The binder covers a surface of a HIT family protein made up of a largely hydrophobic helix face, the edge of a β-strand and the surrounding loops. All structures and binding effects described here are computed, and none is measured.

Target: MLKIAQFLLRFVRGHTVVAPKKHYDSFTDMPTEDAGSLFTTVKMLTGMLEDAMSADGSNVGLNNKAAAGQLVPHVHVHIIPRMDGDNGGSMHSIVAVSGAGNDLEELAESLRVD

Starting minibinder: MSKERKINFKKLLKQILENRKKFPENVEIKIPFDPEDVTEKEIEEGLEEFKDKIKEAKEEEGVDIIIKYGPIPTLVIKKNKKKKN

Structure prediction before any mutation:
Amino acid sequence: MLKIAQFLLRFVRGHTVVAPKKHYDSFTDMPTEDAGSLFTTVKMLTGMLEDAMSADGSNVGLNNKAAAGQLVPHVHVHIIPRMDGDNGGSMHSIVAVSGAGNDLEELAESLRVD
Amino acid sequence: MSKERKINFKKLLKQILENRKKFPENVEIKIPFDPEDVTEKEIEEGLEEFKDKIKEAKEEEGVDIIIKYGPIPTLVIKKNKKKKN
């Protein structure tokens, strides 16, 4: 667990984790009231971290289940403070646009006029 | 050019303490610090500056605010259930 936390957090300054005390493998396993308390805390902490870093924004989210890259089988929410010009992505970057690159190369070749 | 940005540990700790009544009992918060961004000296100075407020938070609201040292110093915040007389 500690080694996984080190890996996840070394790449982003101010990266914060908020987790329920009770064990839930998956976010959708959480009772609604517990999920509410979790995200109330996340909202408050996001504001504090933005202030403490003079951050220009933040990403807030979680990976739910192995298909989404959940490495630790316990619910945890990530808060990732962002700065203008930090060259980071957004949630749109989580899934690579597959097939489009191949199709674009084929389309470009089909449009050649020789 | 971007502005130099770093975590203001004392400001963060002050805000945590000012909001200590709002922490739910069923949540734990972990804030790791890259030692290149926040030094152990900065952490220790902040803990010393607010030591009385940290003690009050634990005694009055049951909020533990602790640093776990190691390769990556981590601020851990959690609220324990308080018993009333």

The binder's first helix lies against target M44, M48 and A52, and its first strand pairs with the target backbone at V17 and A19. Each variant adds mutations to the incumbent, the best binder so far, and is compared with it.

## Variant 1

In E25L/K30D, binder loop residue E25 and strand residue K30 are replaced. Their backbones hydrogen-bond to target K21 and V17, respectively. The resulting complex is predicted to be tighter than the starting one, and the variant becomes the incumbent. Both bonds persist, while D30 also packs against target M1 and bonds to the L2 backbone, an added attachment that may explain the gain.

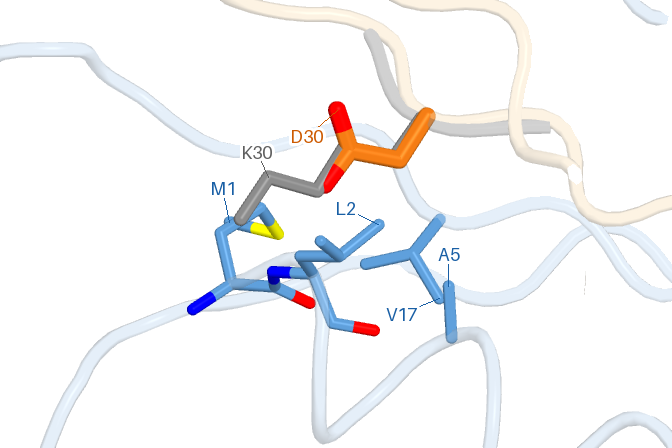
K30D with target M1, L2 and V17; close-ups show old side chains in gray, new ones in orange and target residues in blue. Each close-up shows one of several predicted models, with close polar atoms joined by dashes; only those that persist from model to model count as bonds in the text.

## Variant 2

I7E/I29T alters binder loop residue I7, which touches target M53, and strand residue I29, which rests on target V18, T41 and L45. The pair appears unfavorable to predicted binding and is dropped. E7 has no lasting contact, T29 retains only L45, and binder N8 loses its backbone bond to target A52. Polar side chains probably suit these hydrophobic patches poorly.

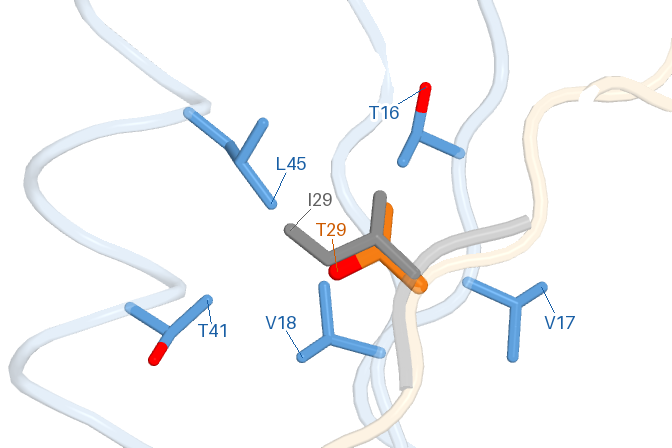
I29T with target V18, T41 and L45.

## Variant 3

K6Q/E28R changes binder K6, which grazes target A52 and M53, and E28, whose backbone pairs with target A19. The combination is predicted to be binding-neutral, so the incumbent stays. Q6 remains marginal and R28 keeps the pairing. The charge reversal is plausibly tolerated because that bond involves only main-chain atoms.

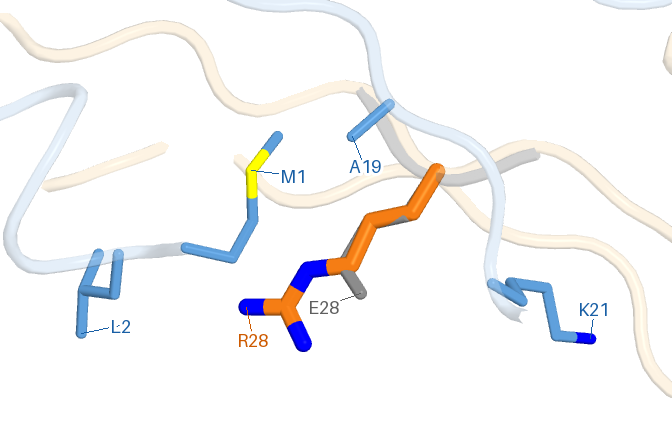
E28R with target A19 and K21.

## Variant 4

I16L/P24H/I31N affects the binder's helix, loop and strand: I16 brushes target M48, P24 sits against target S37 and T41, and I31 against target T16. The complex is expected to be much looser than the incumbent's, and the variant is discarded. No reliable binding arrangement emerges. Losing proline's rigidity or the strand's hydrophobic packing could be responsible.

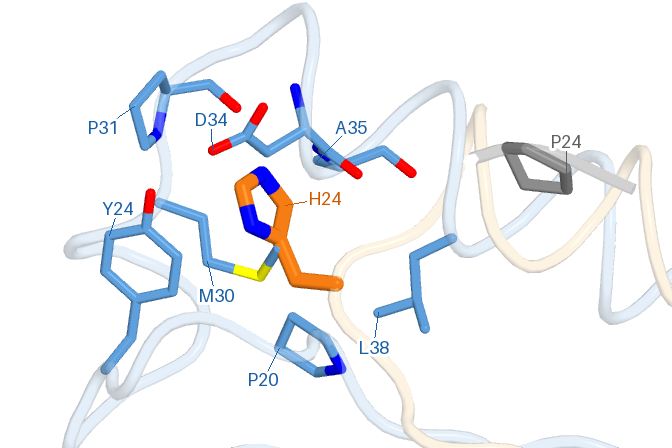
P24H, overlaid on the earlier pose, with target P20, D34 and L38.

## Variant 5

In E4Q/L12F/D34E, binder loop residues E4 and D34 lie only lightly against target M83 and L9, whereas helix residue L12 nestles among target M48, L49 and A52. These mutations seem strongly unfavorable to modelled binding and are not kept. The binder cannot be placed with confidence. Since the loop changes are conservative and peripheral, crowding by the phenylalanine ring is the likeliest explanation.

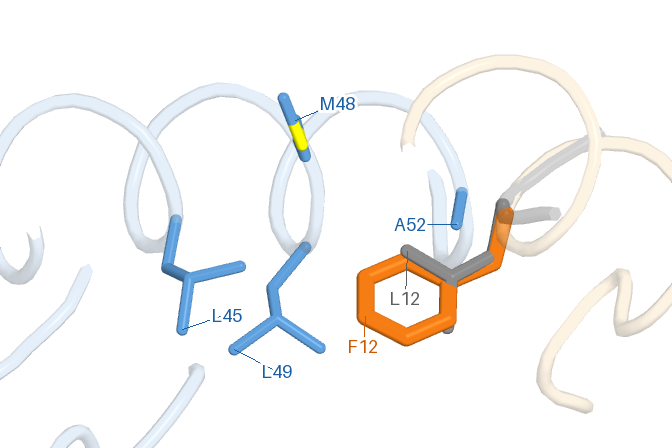
L12F with target M48, L49 and A52.

## Variant 6

F23Y/D34Y/I72T changes three binder loop residues. F23 contacts target M44, D34 grazes target L9, and I72 packs against target Q6 and L9 while its backbone bonds to Q6. The set is a predicted loss for binding and is rejected. Y23 retains M44 and Y34 bonds to the target L8 backbone, but T72 disengages. That release may contribute, as may a polar hydroxyl near the hydrophobic helix face.

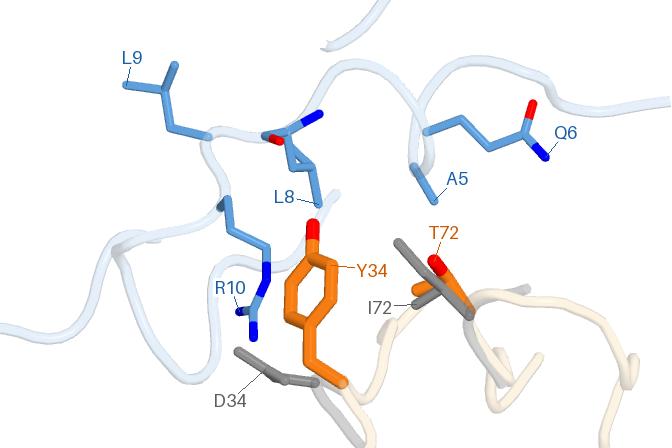
D34Y and I72T with target Q6, L8 and L9.

## Variant 7

P24I/D30N/K79R replaces binder P24, against target S37 and T41; D30, engaging target M1, L2 and V17; and K79, whose backbone bonds to target K21. The modelled complex is likely looser, and the incumbent stands. I24 loses contact, N30 keeps only V17, and R79 hardly reaches K21. Binder L25 and N26 also lose bonds to target K21 and D34. Although binder F23 gains contacts, the pattern suggests that the loop shifts without its proline.

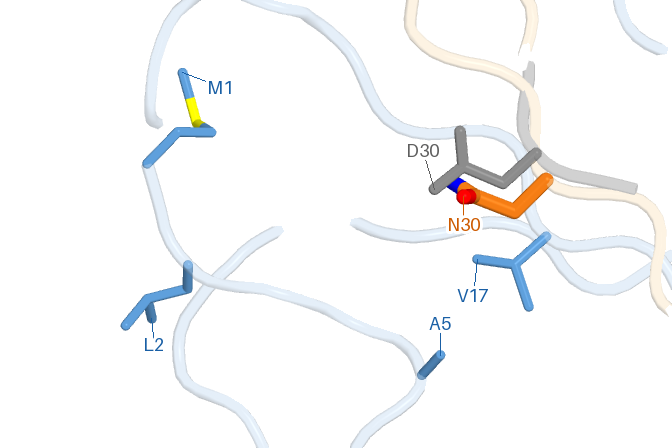
D30N with target M1, L2 and V17.

## Variant 8

I7M/I29V/K79R revisits binder I7, on target M53; I29, on target V18, T41 and L45; and K79, bonded to target K21. The combination appears favorable to predicted binding and becomes the incumbent. M7 reaches target A52 as well as M53, V29 keeps V18 and L45, and R79 preserves the backbone bond. Binder R5 gains a salt bridge with target D56 and a bond to the S54 backbone. Unlike in variant 2, positions 7 and 29 stay hydrophobic, which probably preserves their packing while R5 adds polar contacts.

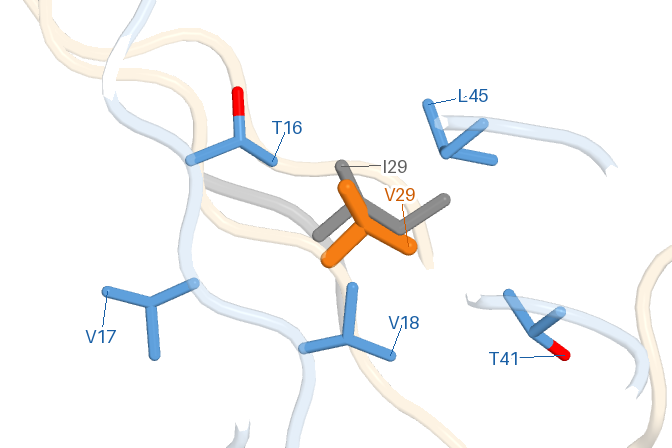
I29V with target V18, T41 and L45.

## Variant 9

Q15A/F23G truncates binder helix residue Q15, which contacts target M48 and hydrogen-bonds to D51, and loop residue F23, which covers target M44 and L45. The pair is a computed loss for binding and is set aside. A15 keeps only M48, G23 scarcely touches M44, and binder L25 and N26 again lose bonds to target K21 and D34. Less buried surface and a more flexible loop are plausible causes.

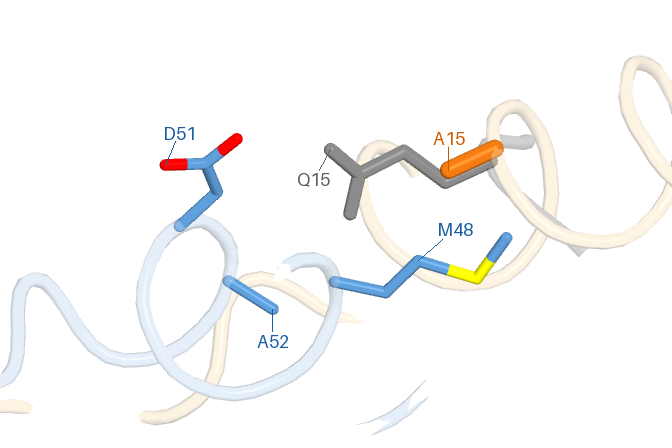
Q15A with target M48, D51 and A52.

## Variant 10

R5E/Q15R/V29K changes binder R5, salt-bridged to target D56; Q15, bonded to target D51; and V29, packed against target V18 and L45. The complex is predicted to be far looser, and the mutations are dropped. No dependable pose is obtained. Glutamate could repel D56 and lysine would bring charge into a hydrophobic site, so either might suffice; R15 cannot be judged separately.

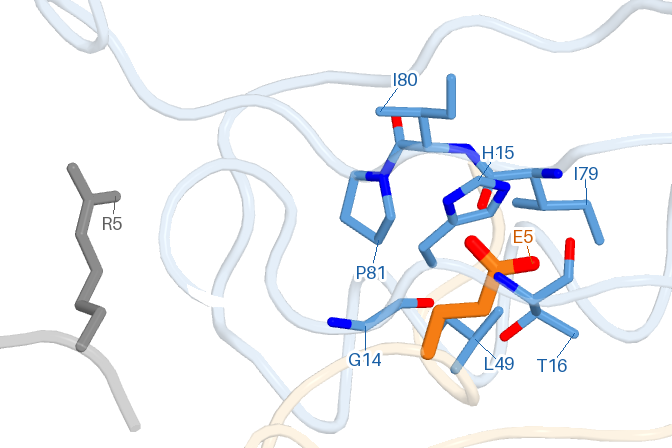
R5E, overlaid on the earlier pose, with target G14, H15 and T16.

## Variant 11

Q15K/K78Q replaces binder Q15, which meets target M48 and D51, and strand residue K78, which has no persistent contact. The pair seems favorable to computed binding and is carried forward. K15 packs against both partners and forms a salt bridge with D51, while Q78 only brushes target K21. Lysine probably fits because its aliphatic stem covers the methionine as its charged tip meets the aspartate.

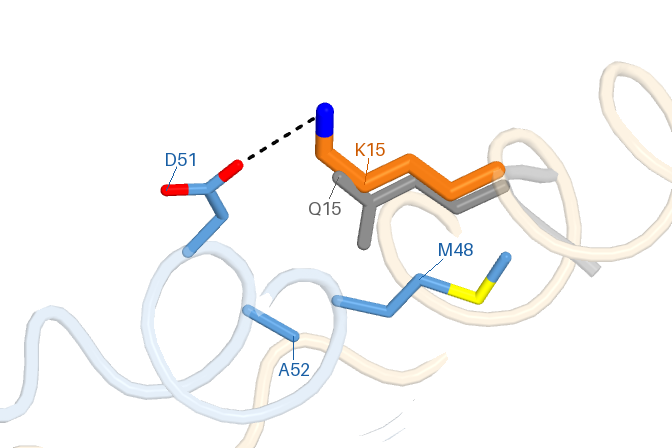
Q15K with target M48 and D51.

## Variant 12

K15H/V27Y substitutes binder K15, salt-bridged to target D51, and strand residue V27, seated against target S37, L38 and T41. This is a predicted loss for binding, leaving the incumbent unchanged. H15 makes only a hydrogen bond in place of the salt bridge, though binder K11 now bridges to D51. Y27 trades T41 for target P20 and the D34 backbone. Its bulk may displace the adjoining loop, since binder F23 and L25 lose target L45 and K21.

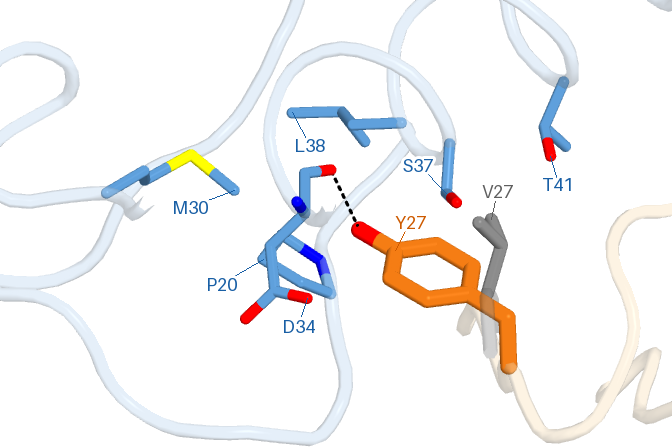
V27Y with target P20, D34, L38 and T41, the old binder overlaid on the new pose.

## Variant 13

E4L/E36D/K68E alters the binder's periphery: E4 grazes target R13, E36 has no stable partner, and K68 brushes target L2. The modelled complex is likely tighter, and this variant becomes the incumbent. L4 packs against R13, D36 lies lightly against it, and E68 forms a salt bridge with target K3. Both the nonpolar cover for arginine's stem and the new charge pair could contribute.

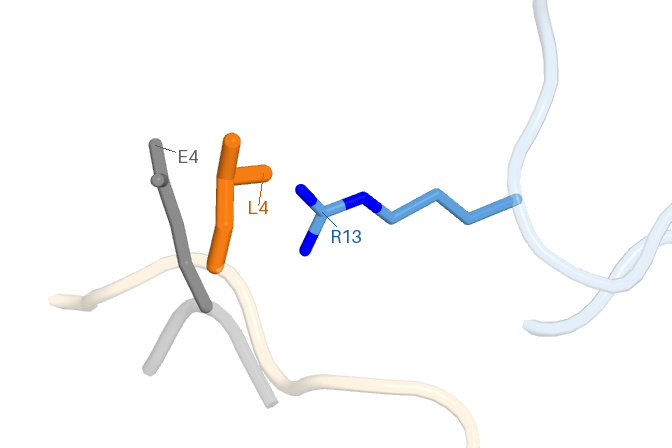
E4L with target R13.

## Variant 14

K22R/E28I/I72V changes binder K22, against target M44; E28, now salt-bridged to target K3 as well as paired with A19; and I72, contacting target Q6 and R10. The set appears inconsequential for predicted binding and is not adopted. R22 retains M44, I28 exchanges the salt bridge for packing against A19, and V72 disengages. The lost contacts may be dispensable or offset, so position 72 alone may not explain variant 6.

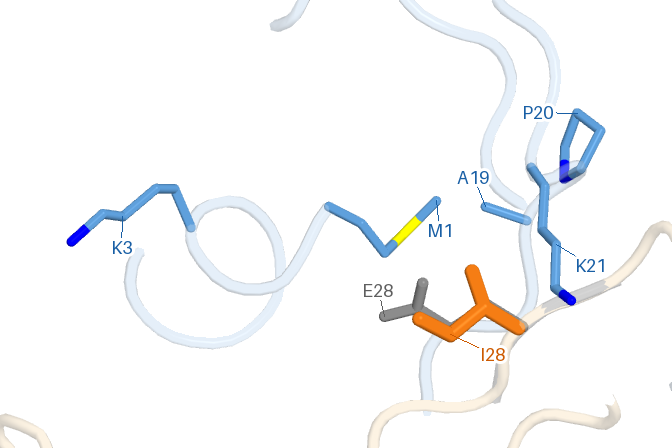
E28I with target K3 and A19.

## Variant 15

R5Y/T74F/Q78W replaces binder R5, engaging target S54, D56 and M83; T74, hydrogen-bonded to target Q6; and Q78, now against target K21. The combination is a modelled loss for binding and is discarded. Y5 contacts target R13, M53 and M83 but gives up S54 and D56, F74 loses Q6, and W78 retains K21. Aromatic bulk apparently does not repay the lost polar interactions.

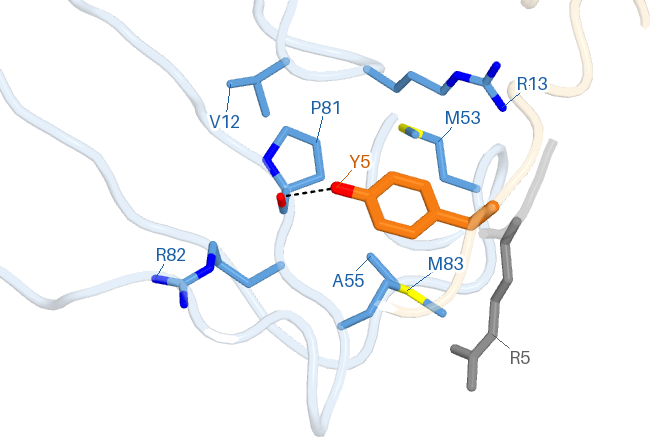
R5Y with target R13, M53 and M83.

## Variant 16

P24V/N26Q/P32V changes binder P24, on target S37; P32, now on target A5; and N26, which pairs with the target K21 backbone and bonds to D34. The complex is expected to be much looser, and the incumbent is retained. The binder's placement becomes uncertain. Removing two prolines may relax both ends of the pairing strand, and glutamine may be too long to preserve the D34 bond.

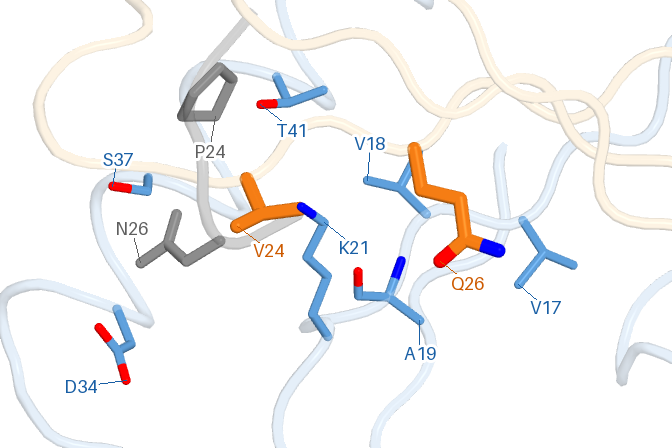
N26Q and P24V, overlaid on the earlier pose, with target K21, D34 and S37.

## Variant 17

N19S/V27E/I72M replaces binder helix residue N19, against target M44 and M48; V27, against target S37, L38 and T41; and I72, against target Q6 and R10. These mutations seem strongly unfavorable to predicted binding and are rejected. No trustworthy pose results. Burying a carboxylate beside L38 is a plausible cause, and the shorter serine may also leave the methionines less covered.

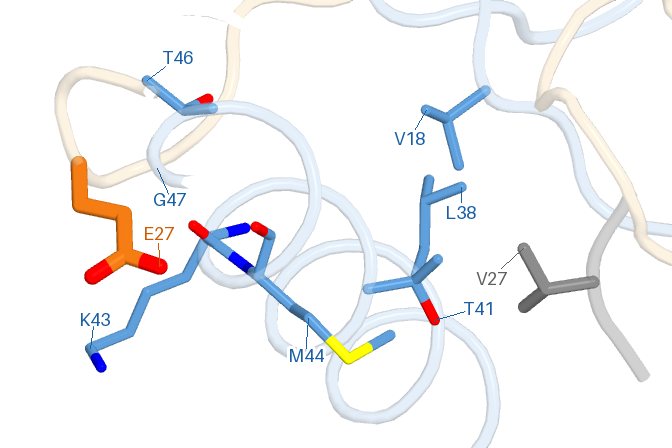
V27E, overlaid on the earlier pose, with target L38 and T41.

## What the predictions favor

The best design is variant 13, which accumulates E25L/K30D, I7M/I29V/K79R, Q15K/K78Q and E4L/E36D/K68E. It has a confidently modelled interface and is predicted to bind far better than the starting binder.

Final binder: MSKLRKMNFKKLLKKILENRKKFPLNVEVDIPFDPDDVTEKEIEEGLEEFKDKIKEAKEEEGVDIIIEYGPIPTLVIQRNKKKKN

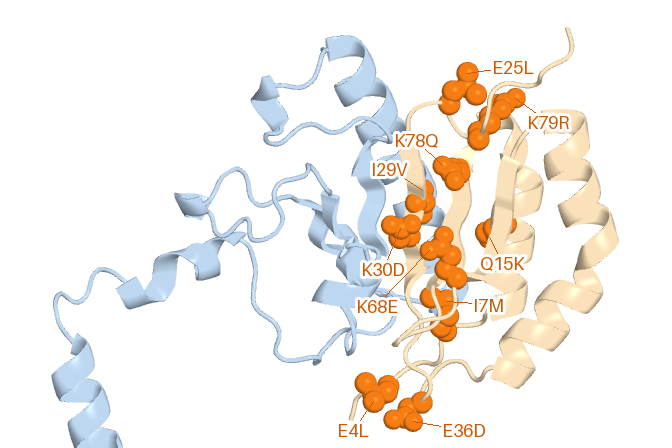
The final complex, with the target in pale blue, the binder in pale orange and side chains differing from the start as orange spheres.

Because every variant combines mutations, preferences at single positions are inferences. The predictions favor a closely fitted hydrophobic core: binder L12 against target M48, L49 and A52, M7 against target M53, F23 against target M44 and L45, and compact aliphatic residues at binder 27 and 29 against target L38 and V18. Backbone pairing with target V17, A19 and K21 holds the strand, with binder P24 and N26 apparently steadying the loop before it. Binder position 28 tolerates varied side chains.

Around this core, the predictions favor complementary charges: binder R5 for target D56, K15 for target D51 and E68 for target K3. They disfavor polar or charged residues at binder 7, 27 and 29, aromatic rings at 12 and 27, truncation at 15 and 23, and replacement of R5 or P24.